Interviewer: The target is a bacterial DUF218 domain-containing protein, with this sequence: MLDEKPEPSDAVVVLYTGVEYYPRLMEAASLYVKGSVGKAVINGNRKNDALRWIETQGFKRCCPWYEDKFRILGVLGVPREDIVHIGAEDAYDTVSEAQIVGDALIRKGYRTIILTTSKFHTRRAAFIWKNMYKDRLSVQIVPARTDPYDPAGWWKHGRQIRWVLAEYGAWVYYWWKHMLGSS

The starting design is a 92-residue minibinder: NDDDDDEAEKLFKELNKHLDEFEELIETSNDPKAMRRVMMKFFKALMELMKIIANDDDDDDDDDPEVKEDLQKEANQFQKFFEKFKKKIKAQ

Where do they meet?

Designer: The binder's three helices cover a mostly helical, hydrophobic surface that includes the target's Trp154, Leu165, Tyr168, Trp171, Val172, Trp175, Trp176 and Met179. The target's Arg123 and Arg162 offer salt bridges. All structures here are models, so every effect on binding is a prediction, not a measurement.

Interviewer: What does Phe78 to His do in the binder's third helix?

Designer: It is predicted to be very helpful, and gives us the working design. Phe78 lay against the target's Gly169, whereas histidine has no lasting contact. The binder shifts, and its Phe22 gains the target's Phe127 and Met179, so the benefit may come from repositioning.

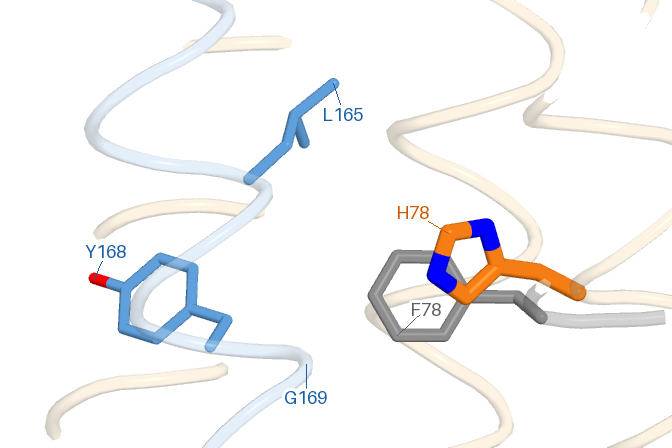
Phe78 to His near the target's Leu165, Tyr168 and Gly169, with the old side chain gray, the new one orange and target residues blue. Throughout, dashed lines are the polar contacts of just the one model drawn; the text goes by what most predictions agree on, which may be fewer bonds.

Interviewer: What about Leu15 to Ile, Ile53 to Val and Lys88 to Pro together?

Designer: The predicted effect is strongly negative. Position 15 keeps the target's Tyr168, but the shorter Val53 loses Leu165. Pro88 gives up lysine's contacts with the target's Trp176 and Leu180, and may distort the third helix. The binder shifts, and no single substitution can be blamed.

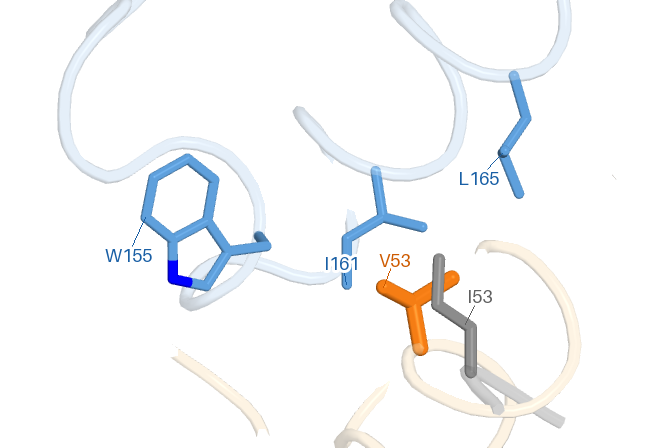
Ile53 to Val beside the target's Trp155, Ile161 and Leu165.

Interviewer: And Glu74 to Ile, in the third helix?

Designer: It is predicted to impair binding greatly. Neither side chain touches the target consistently, so local contacts don't explain it. Farther away, the binder's Phe22 loses the target's Phe127 and Met179.

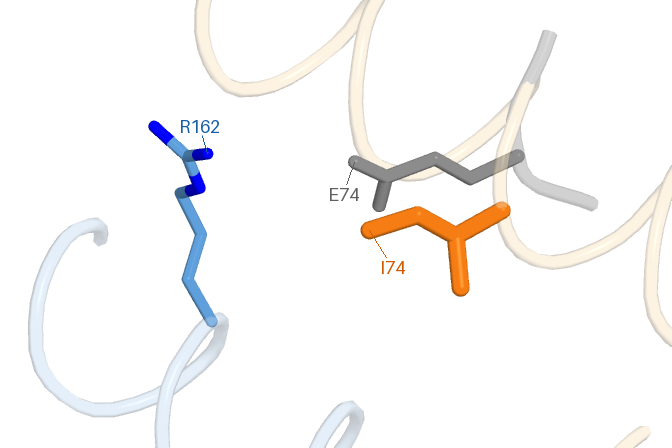
Glu74 to Ile, shown with the target's Arg162.

Interviewer: How does Phe42 to Pro fare in the second helix?

Designer: It is predicted to be severely damaging, leaving no reliable bound arrangement. Phe42 sits among the target's Tyr168, Trp171, Val172 and Trp175. Proline removes that ring and cannot donate a backbone hydrogen bond, so both packing and helix probably suffer.

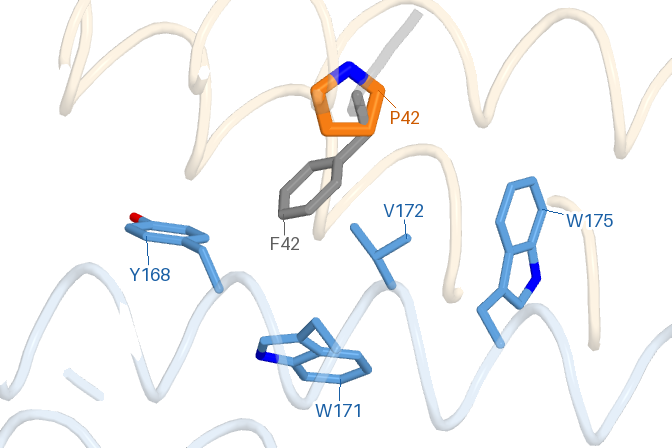
Phe42 to Pro among the target's Tyr168, Trp171, Val172 and Trp175.

Interviewer: Suppose we combine Asp20 to Glu with Met39 to Glu.

Designer: That pair is predicted to be very harmful, and the binder's placement becomes uncertain. Asp20 formed a salt bridge with the target's Arg123, while Met39 nestled against Trp175, Met179 and Leu180. Glu20 preserves the charge, so I suspect the cost of burying Glu39, though neither is tried alone.

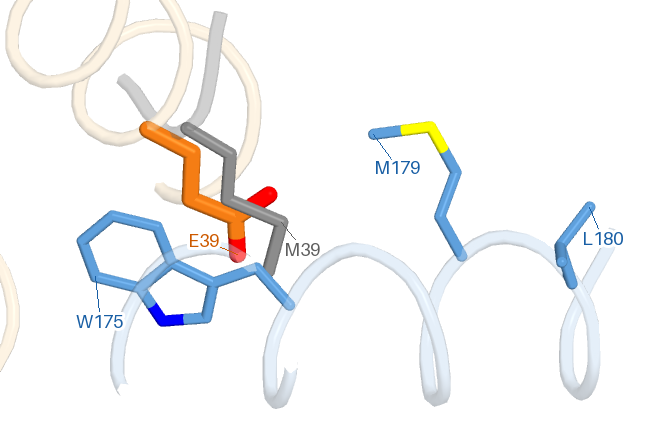
Met39 to Glu by the target's Trp175, Met179 and Leu180.

Interviewer: What happens with Leu19 to Ala and Glu23 to Met, in the first helix?

Designer: The predicted effect is heavily negative, with no trustworthy model of the complex. Leu19 rested against the target's Arg123, Trp171 and Trp175, and Glu23 paired with Arg123. Losing hydrophobic bulk or losing the charge could be responsible.

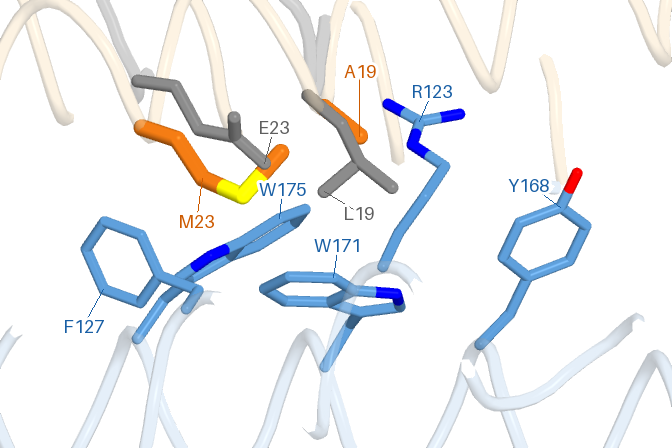
Leu19 to Ala and Glu23 to Met near the target's Arg123, Phe127, Trp171 and Trp175.

Interviewer: How about Phe12 to His, Met39 to Leu and Glu74 to Leu?

Designer: Together they are predicted to impair binding substantially. His12 loses the target's Val164 but keeps Trp154 and adds a hydrogen bond to Tyr168. Leu39 trades the target's Leu180 for Val172, and Leu74 reaches Leu165. These new contacts don't secure a gain, and the culprit is unclear.

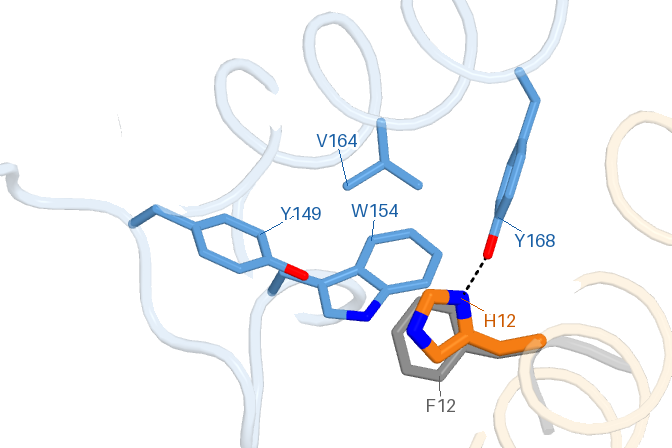
Phe12 to His beside the target's Trp154, Val164 and Tyr168.

Interviewer: And a trial of Asp5 to Phe, Leu19 to Met and Asp62 to Thr?

Designer: It is predicted to be highly damaging, and the binder finds no dependable position. Asp5 touched the target's Trp155, and Asp62, in a loop, only grazed Gly158. Flexible methionine might fit the target's Trp171 and Trp175 less well than leucine, but the three effects are inseparable.

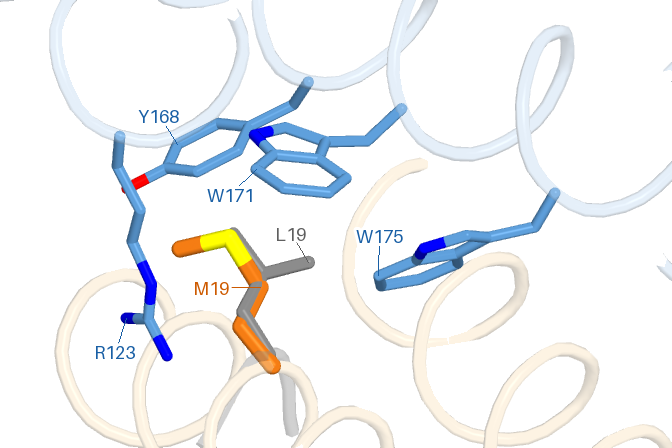
Leu19 to Met near the target's Arg123, Tyr168, Trp171 and Trp175.

Interviewer: What of Asp61 to Leu, in that loop, with Lys84 to Arg in the third helix?

Designer: The combination is predicted to be very harmful. Asp61 had no persistent partner, and leucine merely brushes the target around Lys156 and Gly158. Arg84 loses lysine's contact with the target's Trp176, so the pair may exchange useful packing for glancing contacts.

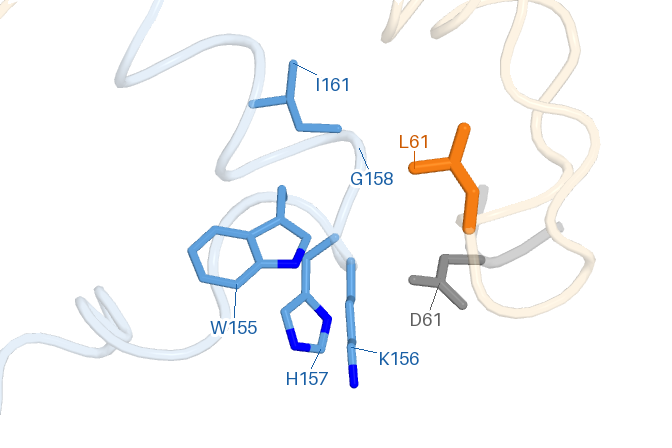
Asp61 to Leu near the target's Trp155, Lys156, His157, Gly158 and Ile161.

Interviewer: What does Leu49 to Gly do by itself?

Designer: It is predicted to be harmful. Leucine touched the target's Leu165, which glycine cannot reach without a side chain. Glycine may also loosen the second helix.

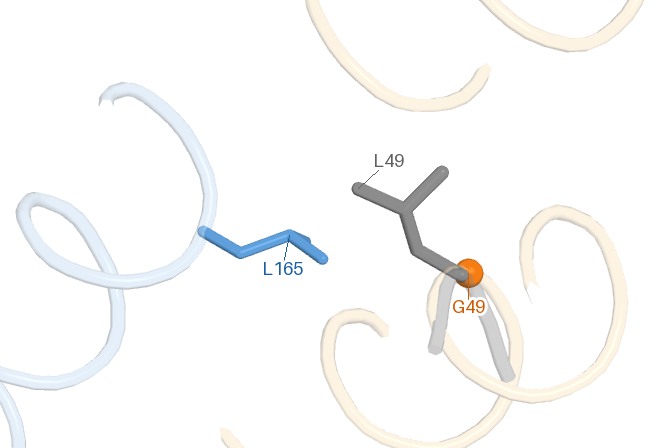
Leu49 to Gly opposite the target's Leu165.

Interviewer: Take Leu19 to Ile, Phe22 to Met and Phe43 to Leu.

Designer: They are predicted to be tolerated, with no clear gain, so the working design stays. Ile19 retains leucine's packing and adds the target's Tyr168, while Leu43 keeps Val172. Met22 holds only the target's Trp175, losing Phe127, Trp171 and Met179. Gains and losses may cancel.

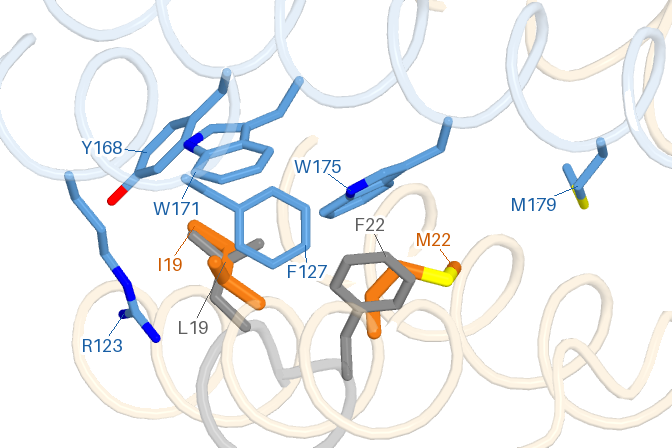
Leu19 to Ile and Phe22 to Met among the target's Phe127, Tyr168, Trp171, Trp175 and Met179.

Interviewer: What about Phe12 to His, Ile26 to Tyr and Leu46 to Phe?

Designer: This set is predicted to improve binding, and all three enter the working design. His12 hydrogen-bonds to the target's Trp154 and Tyr168. Where Ile26 skimmed the target's Phe127 and Met179, tyrosine lies against both and Asn131. Phe46 keeps the target's Tyr168 and adds Leu165 and Gly169, where the missing side chain plausibly leaves room for a ring. Credit belongs to the set, especially as His12 also appeared in an unfavorable trial.

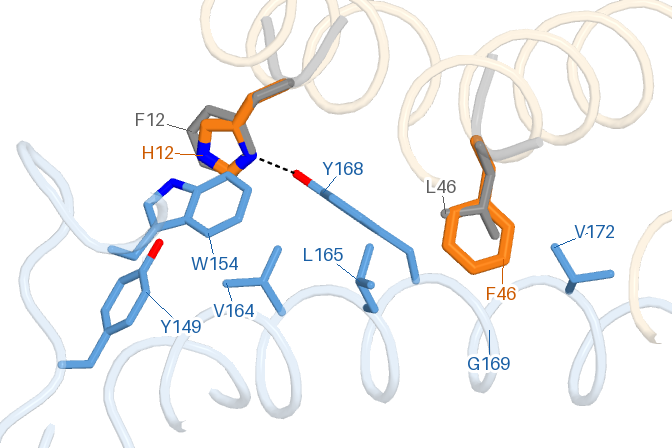
Phe12 to His and Leu46 to Phe by the target's Trp154, Leu165, Tyr168 and Gly169.

Interviewer: And Phe43 to Tyr with Asp70 to Tyr?

Designer: The predicted effect is positive, and both are carried forward. Tyr43 preserves the contact with the target's Val172. Asp70 hardly reached the target's Arg162 in the working design, but tyrosine rests against it. Aromatic rings pair well with arginine, which could explain the gain, though Tyr43 may contribute.

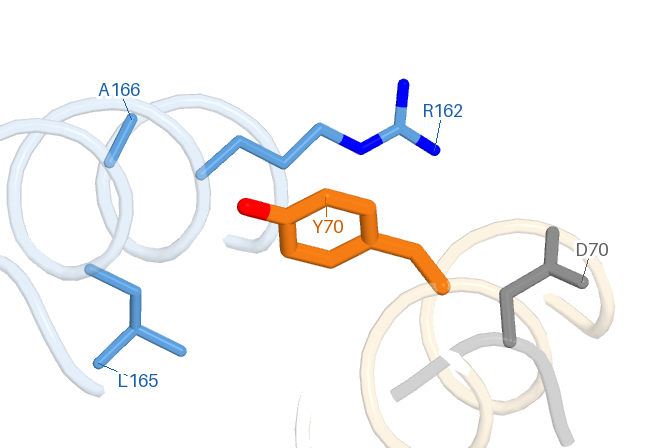
Asp70 to Tyr beside the target's Arg162, Leu165 and Ala166.

Interviewer: How do Phe22 to Leu and Met39 to Leu fare?

Designer: They are predicted to be strongly damaging. Leu22 retains only the target's Trp175, and Leu39 swaps Leu180 for Trp176. Met22 lost the same contacts in a tolerated set, so losing the ring may not be the whole explanation.

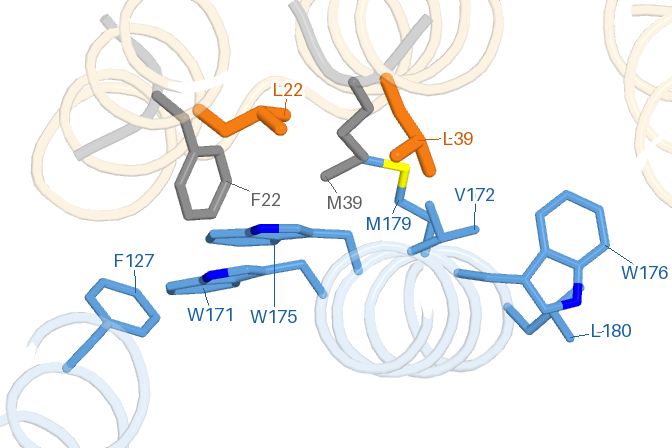
Phe22 to Leu and Met39 to Leu near the target's Phe127, Trp175, Trp176, Met179 and Leu180.

Interviewer: What about Phe46 to Tyr and Glu66 to Asp?

Designer: These are predicted to be harmless but bring no clear benefit, and neither is kept. Tyr46 retains the ring's contacts and hydrogen-bonds to the target's backbone at Leu165 and Gly169. Position 66 only grazes the target's Arg162 either way. The cost of taking a hydroxyl out of water may offset the new bonds.

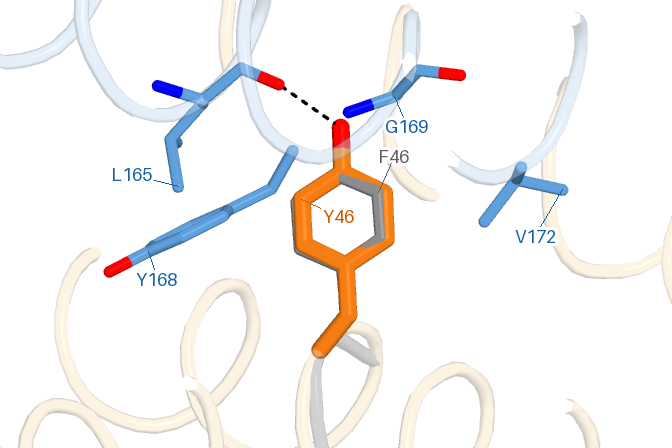
Phe46 to Tyr against the target's Leu165, Tyr168 and Gly169.

Interviewer: And Gln92 to Leu, at the binder's tip?

Designer: The predicted effect is neutral, so Gln92 stays. Leucine still touches the target's Leu180 but loses the hydrogen bond to the backbone of Gly181, suggesting that this bond is dispensable.

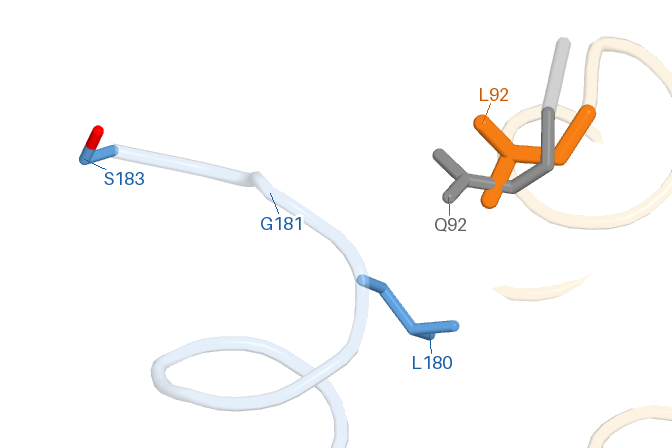
Gln92 to Leu near the target's Leu180, Gly181 and Ser183.

Interviewer: What happens with Asn16 to Ser, Met39 to Leu and Lys88 to Tyr?

Designer: They are predicted to impair binding sharply. Ser16 hydrogen-bonds to the target's Arg123 but loses Tyr168. Tyr88 still touches the target's Trp176 and Leu180, without lysine's hydrogen bonds to their backbone. Leu39 again loses the target's Leu180. Every trial containing Leu39 fares much worse, but none isolates it.

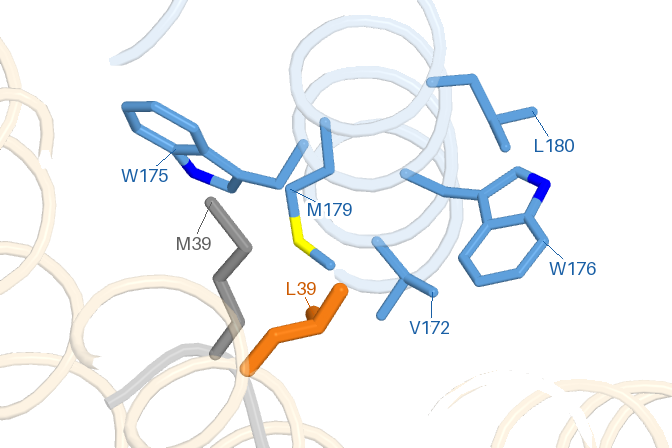
Met39 to Leu among the target's Val172, Trp175, Met179 and Leu180.

Interviewer: Which design comes out best overall?

Designer: The one combining Phe12 to His, Ile26 to Tyr, Phe43 to Tyr, Leu46 to Phe, Asp70 to Tyr and Phe78 to His. It is predicted to bind far better than the start, with a confidently modeled interface. Its sequence is: NDDDDDEAEKLHKELNKHLDEFEELYETSNDPKAMRRVMMKFYKAFMELMKIIANDDDDDDDDDPEVKEYLQKEANQHQKFFEKFKKKIKAQ

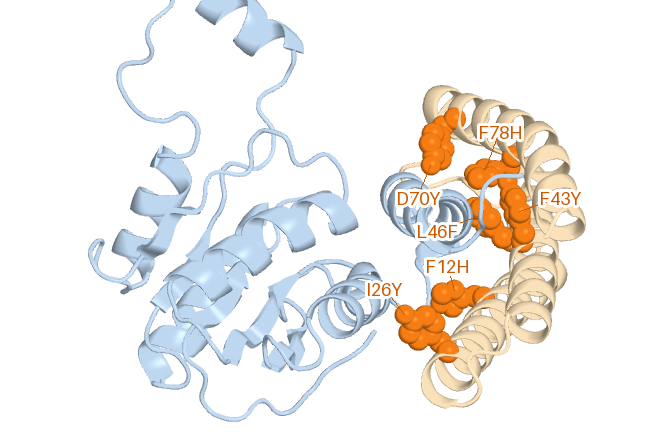
The final complex, with the target pale blue, the binder pale orange and side chains that differ from the start as orange spheres.

Interviewer: So what does this target want from a binder?

Designer: The predictions favor a hydrophobic center, with the binder's Leu19, Phe22, Met39 and Phe42 gathered around the target's Trp175, and Leu49 kept nearby. Ile19 and Met22 are tolerated in combination. Rings at binder positions 26, 46 and 70 belong to favorable sets, facing the target's Phe127, Gly169 and Arg162 respectively. Position 78 prefers histidine to phenylalanine, even without direct contact.

Around that center, the favored design keeps the binder's Asp20 and Glu23 paired with the target's Arg123, His12 and Asn16 hydrogen-bonded to Tyr168, and Lys84 and Lys88 along Trp176. The predictions argue against proline in the binder's helices, glycine at 49 and isoleucine at 74. Less certainly, they disfavor glutamate or leucine at 39, and alanine or methionine at 19.